# Tuning a nanobody against a bacterial GntR family regulator

The target is a bacterial GntR family transcriptional regulator.

Target sequence: MIRADIIAGRHPAGGHLREEQLAEAIGVSRTPVREALRRLAAEGLIKFVPNHGAFVNSWSADDLRKIFDLRALLESTAAGQAAPRMTPQAIDRLRELAAGMVELADHRAEGYLERISDLNRAFHDIIMKTADNERLSGSVVRTIEFPIVHRTFQRYRPADLRRSLNHHWELIDAFEARDAEWASAVMRAHVLAAKHVMLSRSPSAGEGDAAAAPRPPARRVKRPTGRL

Starting nanobody (VHH): QVQLVESGGGLVQPGGSLRLSCVDSRSLVSISLPNWYRQAPGKERELVAALGGRIEPIYADSVKGRFTISRDNAKNTVYLQMRDLKPEDTAVYYCNLLNIYTRKSAPWGQGTQVTVSS

Folding the sequences together gives this model.
């Protein structure tokens, strides 16, 4: 419930999350609420500010631009390094994931965007593993903010989502051809298109993202595996 | 060309169970993502279950917890296990395969009728 409320914008970015108020609203003791908040902090959706409590993470437009620019560099490099190393088994797994994301987008069952985000994570994890470059993988993990990736999918219009999913298929074509430059170019375009959506669009109703000037500073949170 | 043959339908009482099968004569199940749809009289075809195998399945809200999609690549067969059947589950059931290489779905088969009534 708390995660879904943050994603839907019912707890605005930079907003204070009070354990007592959440426990009362949900009808539980504070212990399960505290545990939920700890899990959300580990996922990067919230942060704890000493002596002030838990707050919904936010990123300025400038923070987002810097994050996406660095992601474009790192992830495109990883795709290029992965291309000559792809096995038939890895490419088949990428096809399965790409097809699954298309099916989720076509059916739009409840929670389908979260499911697409999870499959997208697995897709990019295969690319990172295949690149076999621990320093690069570590830099990608430190740079990618999972809440930002998930919010990107929330902001996609149908055409944006279709373009994003088509990039996955074009990446697969480049990997099958063993073409490092092609794979790198597609991945870069893929990340930059996501950047455009995140910086150029109004948030979903109630999201309250990134544009608010008086918010706590955005924080980078180290997380496993790359996204998007 | 993929040819799909659905079977296992029939008449059952409310609360009953059936297992539907979908056999692919061209042996393409292992390289496809399986789906099950249903179409009640006068209604549009709707998703029942999708994906499976290495991807966690999707289920329509109306069938969650009651239906299970699965596949057997060696037998080129996709299954839909249906439990706790209700009158609103009455429909013709169709399987479909999305080929992960061609990105195309197979033509619809004839389907199999499931009727839930006393």
């Amino acid at each position: 419930m708390i995660r879904a409320d943050i994603i839907a914008g019912r707890h605005p970015a930079g907003g204070h999350l009070r354990e007592e108020q959440l426990a009362e609203a949900i009808g539980v003791s504070r212990t399960p609420v505290r545990e939920a908040l700890r899990r959300l902090a580990a996922e990067g959706l919230i942060k704890f500010v000493p002596n002030h409590g838990a707050f919904v993470n936010s990123w300025s437009a400038d923070d987002l631009r810097k994050i996406f620019d660095l992601r474009a560099l790192l992830e495109s490099t990883a795709a290029g390094q992965a291309a000559p190393r792809m096995t038939p088994q890895a490419i088949d797994r990428l096809r399965e994931l790409a097809a699954g994301m298309v099916e989720l987008a076509d059916h739009r069952a409840e929670g389908y965007l979260e499911r697409i985000s999870d499959l997208n994570r697995a897709f990019h994890d295969i690319i990172m593993k295949t690149a076999d470059n621990e320093r690069l993988s570590g830099s990608v993990v430190r740079t990618i903010e999972f809440p930002i990736v998930h919010r990107t999918f929330q902001r996609y219009r149908p055409a944006d989502l279709r373009r994003s999913l088509n990039h996955h298929w074009e990446l697969i074509d480049a990997f099958e051809a063993r073409d490092a430059e092609w794979a790198s170019a597609v991945m870069r375009a893929h990340v930059l298109a996501a950047k455009h959506v995140m910086l150029s669009r109004s948030p979903s109703a109630g999201e309250g993202d990134a544009a608010a000037a008086p918010r706590p500073p955005a924080r980078r949170v180290k997380r496993p595996t790359g996204r998007l | 060309q993929v040819q799909l043959v659905e079977s296992g339908g029939g008449l059952v009482q409310p609360g009953g169970s059936l297992r539907l099968s979908c056999v692919d004569s061209r042996s393409l199940v292992s390289i496809s993502l399986p789906n099950w749809y249903r179409q009640a009289p006068g209604k549009e075809r709707e998703l029942v279950a999708a994906l499976g195998g290495r991807i966690e399945p999707i289920y329509a809200d109306s069938v969650k917890g009651r239906f299970t999609i699965s596949r057997d690549n060696a037998k080129n067969t996709v299954y839909l296990q249906m439990r706790d059947l209700k009158p609103e589950d009455t429909a013709v059931y169709y399987c479909n395969l999305l080929n992960i290489y061609t990105r195309k779905s197979a033509p619809w088969g004839q389907g199999t009728q499931v009727t839930v009534s006393s």

All structures and binding outcomes here are computational estimates, and none has been measured.

## CDR2 and CDR3 along the target helix

The first variant puts valine in place of Arg54 in CDR2 and leucine in place of Ile100 in CDR3 (numbering runs sequentially along each chain), and it is expected to be a stronger binder. Arg54 forms a salt bridge with target Glu96, but also sits near the like charge of target Arg93. Valine rests against both without that repulsion and makes a backbone hydrogen bond to Glu96. Leu100 keeps isoleucine's contact with target Arg95 and also reaches Glu96.

The whole nanobody shifts, gaining a hydrogen bond from its Tyr37 to target Glu103 and losing those to target Asp92 and Arg115. Neither change can take the credit alone. Both go into the template, the best design so far, on which each new variant is built.

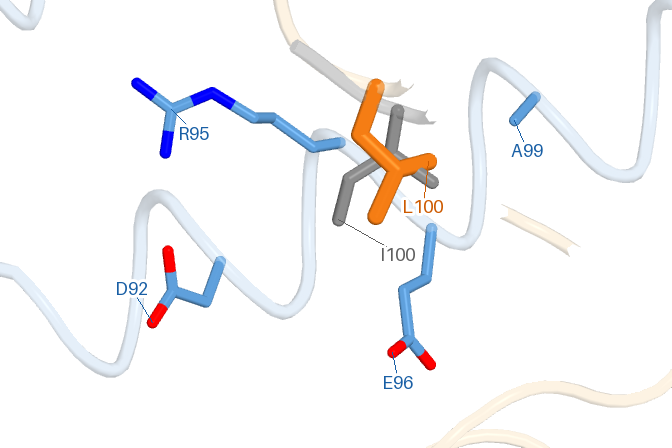
Leucine (orange) in place of Ile100 (gray), with target Asp92, Arg95, Glu96 and Ala99 in blue. Throughout, dashed lines are the polar contacts of just the one model drawn; the text counts only contacts that most of the models share.

## CDR1 and the neighbouring loops

Histidine in place of Leu33 in CDR1, with phenylalanine in place of Tyr101 in CDR3, gives a large predicted loss. In the template, Leu33 lies against target Ala99 and Tyr101 against target Arg95. The variant cannot be placed reliably on the target, so there are no new contacts to compare. Histidine may be a poor partner for alanine's methyl group, but either change could be responsible.

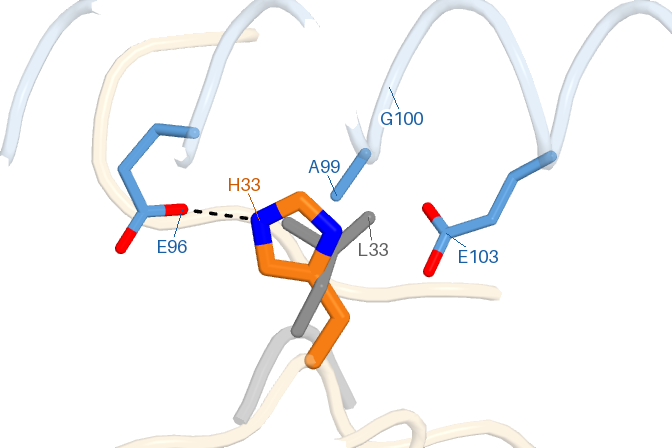
Histidine in place of Leu33, with target Glu96, Ala99, Gly100 and Glu103.

With tyrosine in place of Leu33 and glycine in place of Arg103 in CDR3, computed binding goes down sharply. Again no dependable bound structure emerges. The nanobody's Arg103 normally lies against target Trp169 and pairs with target Asp173, a natural setting for a long, positively charged side chain. Glycine can do neither job, although this pair does not separate that loss from the added bulk at position 33.

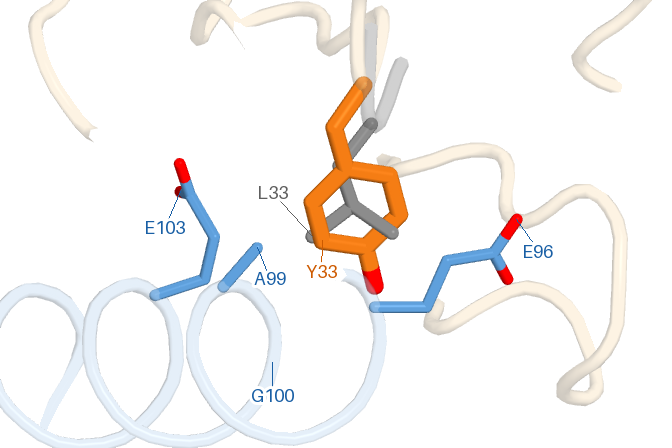
Tyrosine in place of Leu33, shown with target Glu96, Ala99, Gly100 and Glu103.

Serine in place of Gly53 in CDR2, together with isoleucine in place of Leu100, makes a much poorer predicted binder. The template's Gly53 has a backbone hydrogen bond to target Glu96, while Leu100 touches target Arg95 and Glu96. The modelled complex is too uncertain to show what becomes of these contacts, and the template stays as it is.

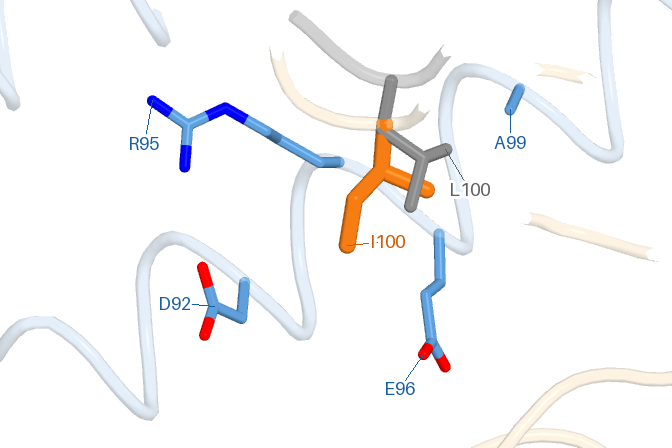
Isoleucine in place of Leu100, with target Asp92, Arg95, Glu96 and Ala99.

Serine in place of Gly53 on its own brings a predicted gain. It keeps the backbone hydrogen bond to target Glu96 and adds one from its hydroxyl, while the nanobody's Ile58 loses contact with target Gly100 and Leu104. The new bond need not be the cause, since replacing a flexible glycine may simply steady the loop. Ser53 joins the template.

This variant differs from the previous one only at position 100, which puts that loss down to isoleucine in this background. Its branch next to the backbone may fit less easily than leucine's.

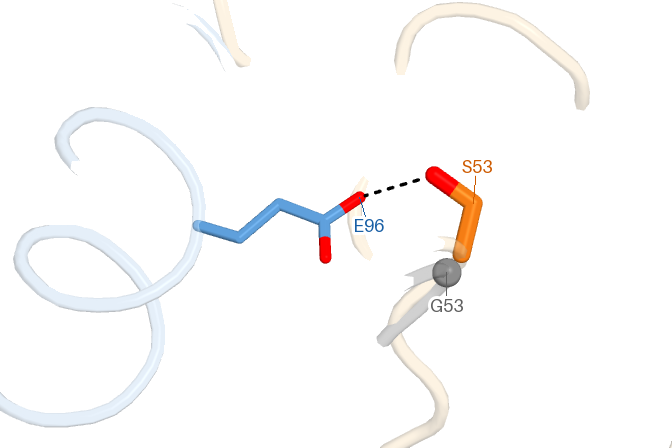
Serine in place of Gly53, beside target Glu96.

## CDR3 near target Glu103 and Asp106

The predicted effect of arginine in place of Ser105 is positive. Serine only grazes target Glu103, whereas arginine forms salt bridges with both Glu103 and Asp106. These acids lie about a helical turn apart, so a long, positive side chain seems well suited to spanning them. The nanobody's Ile58 also regains its contact with target Gly100. Arg105 is carried forward.

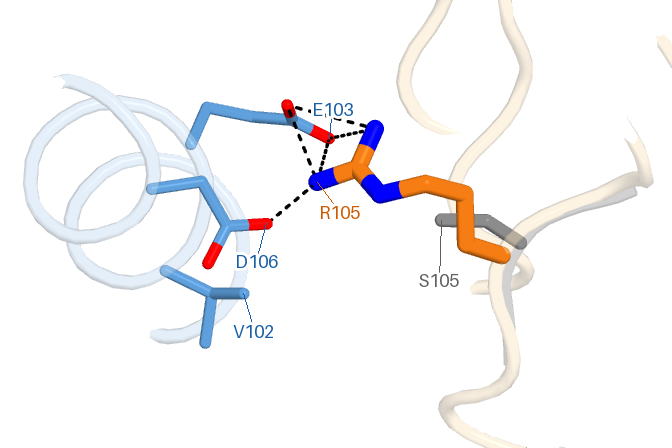
Arginine in place of Ser105, with target Val102, Glu103 and Asp106.

## CDR1 and CDR2 around target Glu96

A variant with arginine in place of Val54 and isoleucine in place of Pro57 is expected to be a weaker binder. Valine's packing against target Arg93 and Glu96 and its backbone hydrogen bond give way to a glancing contact with Glu96. The nanobody's Tyr37 also loses its bond to the backbone of target Glu103. Repulsion from Arg93 is a plausible cause. Position 57 has no lasting target contact with either residue, but removing a proline could also alter the loop.

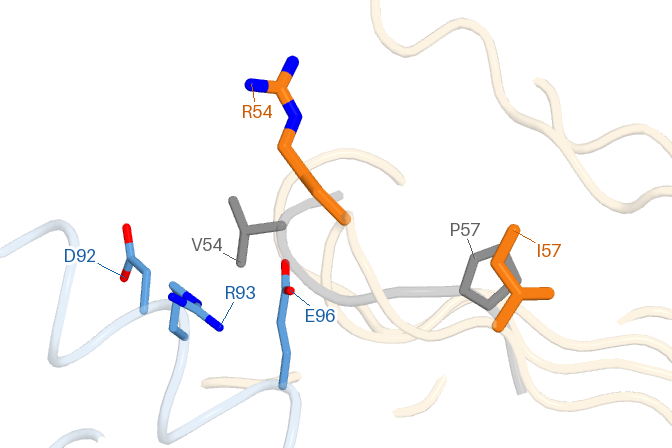
Arginine in place of Val54 and isoleucine in place of Pro57, with target Asp92, Arg93 and Glu96.

Isoleucine in place of Leu33 gives a predicted loss. Both isomers touch target Glu96 and Ala99, so the local contacts do not explain it. Farther away, the nanobody's framework residue Leu47 loses contact with target Leu104, which hints that side-chain shape at 33 affects how the whole domain sits.

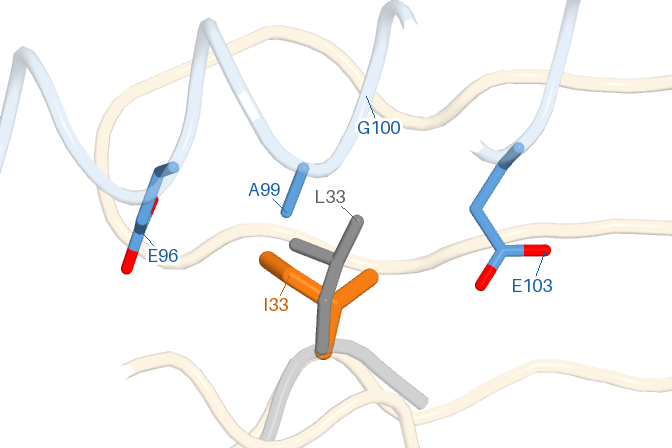
Isoleucine in place of Leu33, with target Glu96, Ala99, Gly100 and Glu103.

Aspartate in place of Ser53 leaves computed binding about the same. The backbone hydrogen bond to target Glu96 survives, but the hydroxyl's bond is replaced by two negative charges close together. New hydrogen bonds from the nanobody's Arg45 to target His107 and from its Tyr101 to target Arg95 may compensate. The template keeps serine.

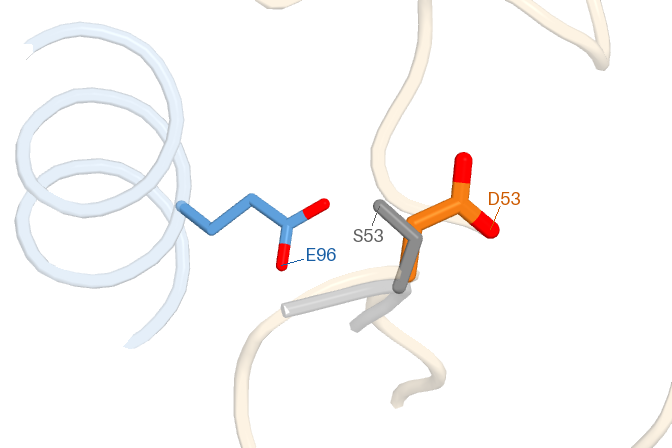
Aspartate in place of Ser53, beside target Glu96.

With tyrosine in place of Val54, the predicted effect is neutral. The ring keeps valine's contacts with target Arg93 and Glu96 and extends to Asp92, and the backbone hydrogen bond holds. Next door, the nanobody's Ser53 loses its side-chain bond to Glu96. There appears to be room for a larger residue here but no reward for it, so valine stays.

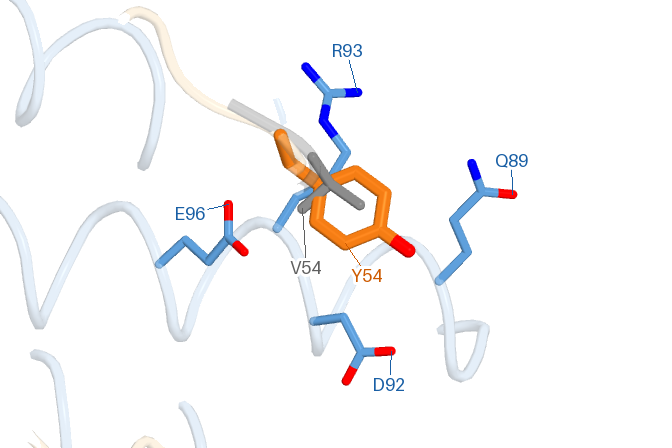
Tyrosine in place of Val54, with target Gln89, Asp92, Arg93 and Glu96.

Glutamate in place of Ser53 is expected to bind about as well as the template, and is not adopted. Only the backbone hydrogen bond to target Glu96 remains at this position, and the nanobody's Leu47 loses a backbone bond to target His107. Since both acids can stand in for serine, its hydroxyl looks dispensable. Having a side chain at all, while preserving the backbone contact, may matter more.

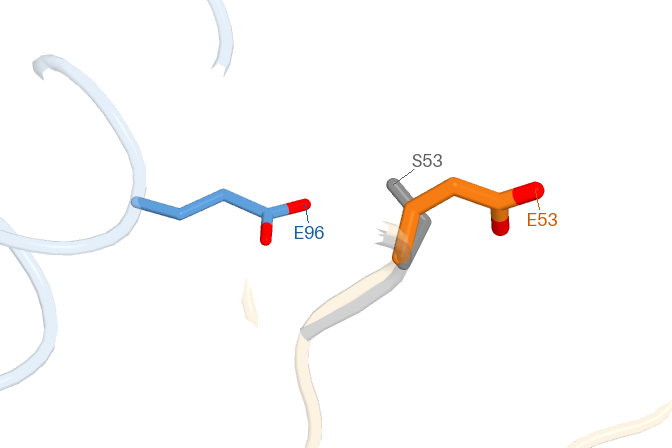
Glutamate in place of Ser53, beside target Glu96.

Histidine in place of Leu33, combined with serine in place of Gly52, produces a large predicted loss. His33 still touches target Ala99 but no longer Glu96, and Ser52 loses glycine's faint contact with Glu96. The backbone bond from the nanobody's Ser53 to Glu96 disappears, as does the bond from its Tyr37 to the backbone of target Glu103. Histidine has now appeared in two very poor variants, but each has a second change, so it remains only a suspect.

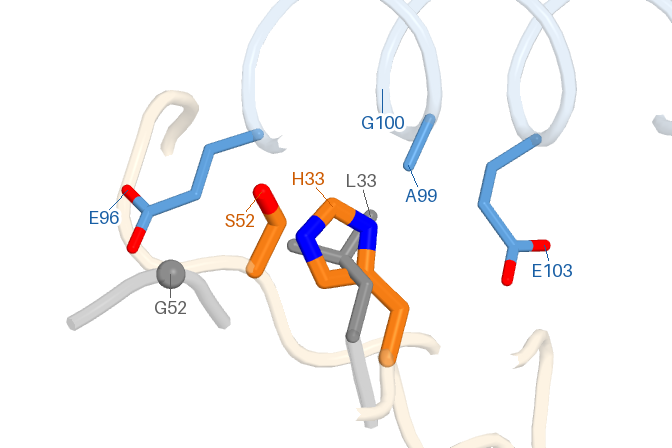
Histidine in place of Leu33 and serine in place of Gly52, with target Glu96, Ala99, Gly100 and Glu103.

## CDR2 and the charged side of CDR3

Computed binding goes down with isoleucine in place of Val54 and asparagine in place of Arg105. Isoleucine keeps valine's contacts and adds target Asp92, much as tyrosine does. Asparagine, short and neutral, forfeits the salt bridges to target Glu103 and Asp106 and hardly reaches Glu103. That makes position 105 the likelier cause, though the pair cannot prove it.

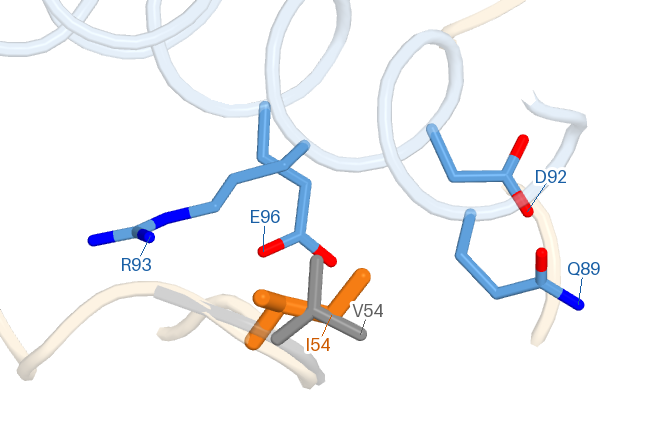
Isoleucine in place of Val54, with target Gln89, Asp92, Arg93 and Glu96.

Glycine in place of Arg105, with nothing else changed, makes a poorer predicted binder. The salt bridges vanish, and the nanobody's Asn35 and Tyr37 each lose a hydrogen bond to target Glu103. This isolates the value of the arginine and suggests that it also helps hold the surrounding polar contacts in position.

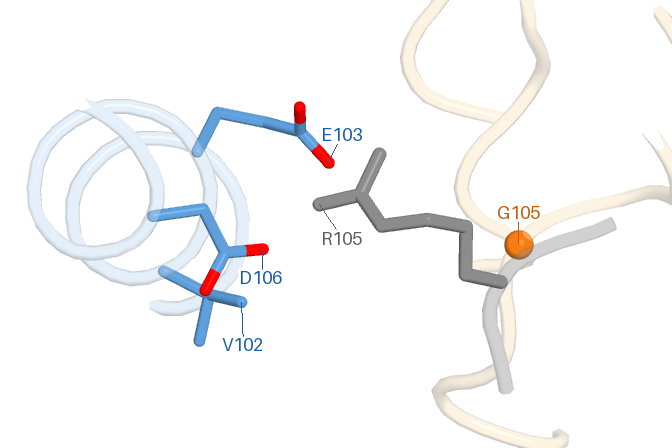
Glycine in place of Arg105, with target Val102, Glu103 and Asp106.

With serine in place of Arg103 and glutamine in place of Arg105, the nanobody is expected to be a far weaker binder. It has no trustworthy placement on the target. Neither neutral residue can reproduce the salt bridges to target Glu103, Asp106 and Asp173, and serine offers little surface to target Trp169. The loss exceeds that from removing Arg105 alone, suggesting that the nanobody's Arg103 makes its own contribution.

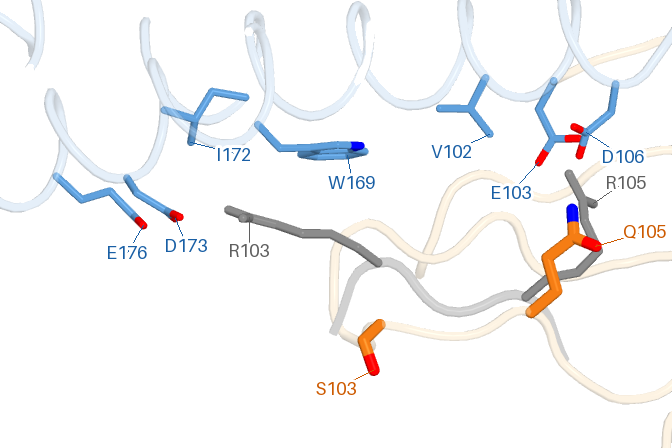
Serine in place of Arg103 and glutamine in place of Arg105, laid onto the template's pose, with target Glu103, Asp106, Trp169 and Asp173.

## The helix face from target Arg95 to Glu103

Tyrosine in place of Leu33, this time alone, leaves predicted binding essentially unchanged. The ring keeps leucine's contacts with target Glu96 and Ala99 and adds Gly100 and Glu103. In an apparent trade, the nanobody's Tyr37 and Leu98 each lose a contact with target Glu103, and its Leu47 loses one with target Leu104. Leucine stays.

This tolerance points to the removal of the nanobody's Arg103 as the problem in the earlier tyrosine variant, although the template has since gained Ser53 and Arg105.

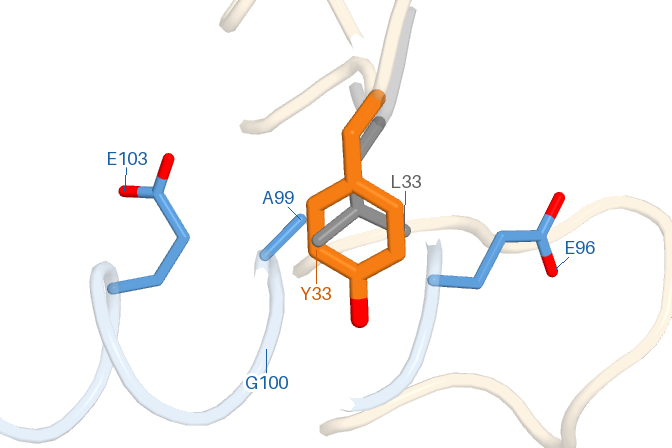
Tyrosine in place of Leu33, with target Glu96, Ala99, Gly100 and Glu103.

The predicted effect of threonine in place of Ser53 and valine in place of Tyr101 is negative. Threonine retains serine's hydrogen bonds to target Glu96, whereas valine only brushes target Arg95, against which the tyrosine ring lies. Some contacts with target Glu103 and Leu104 also go. Loss of the ring's reach is the more likely explanation, but threonine is not tested alone.

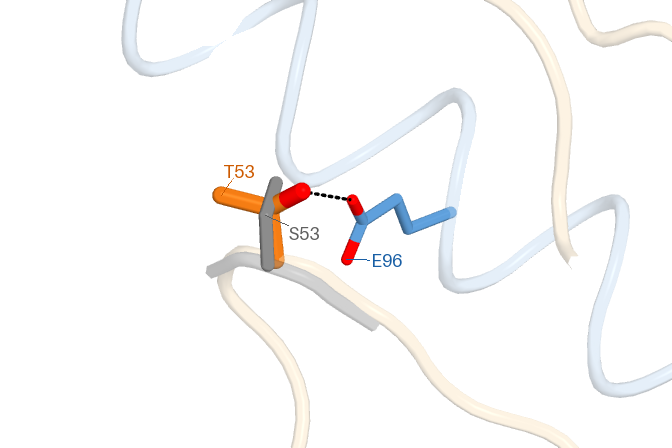
Threonine in place of Ser53, beside target Glu96.

## The interface as a whole

The best design is the template with serine in place of Gly53, valine in place of Arg54, leucine in place of Ile100 and arginine in place of Ser105. It is a far better predicted binder than the starting nanobody, and its interface is modelled with confidence.

Final sequence: QVQLVESGGGLVQPGGSLRLSCVDSRSLVSISLPNWYRQAPGKERELVAALGSVIEPIYADSVKGRFTISRDNAKNTVYLQMRDLKPEDTAVYYCNLLNLYTRKRAPWGQGTQVTVSS

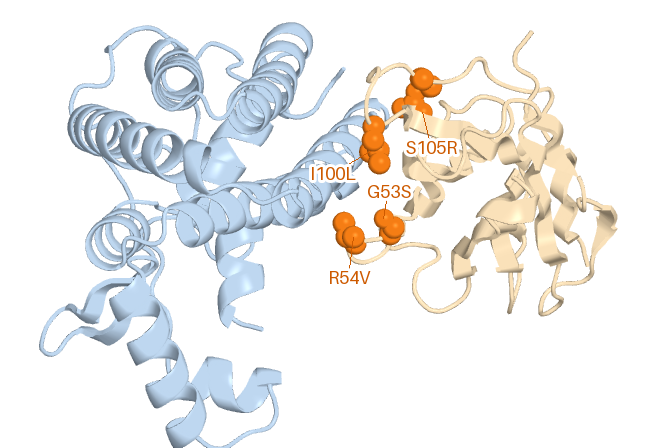
The final complex, with the target in pale blue, the nanobody in pale orange and the side chains that differ from the start as orange spheres.

The predictions favor a binder that follows the target's helical face from Arg93 to Asp106 and treats its acidic residues in two ways. Target Glu103, Asp106 and Asp173 are met by the CDR3 arginines at 103 and 105, with the nanobody's Asn35 and Tyr37 adding hydrogen bonds to Glu103. Target Glu96 is held instead by packing and by backbone hydrogen bonds from CDR2 positions 53 to 55. There, serine is preferred to glycine at 53, with acids tolerated, and an uncharged packing residue such as valine or tyrosine suits 54.

Around these anchors, the predictions favor leucine at binder position 100 and tyrosine at 101 against target Arg95, and leucine or tyrosine at 33 over target Ala99. The framework takes part too, with its Leu47 covering target Leu104 and His107. They disfavor replacing the CDR3 arginines with neutral residues and putting isoleucine at 33 or 100. Histidine at 33, arginine at 54 and valine at 101 also look best avoided, though the evidence for those comes only from paired changes.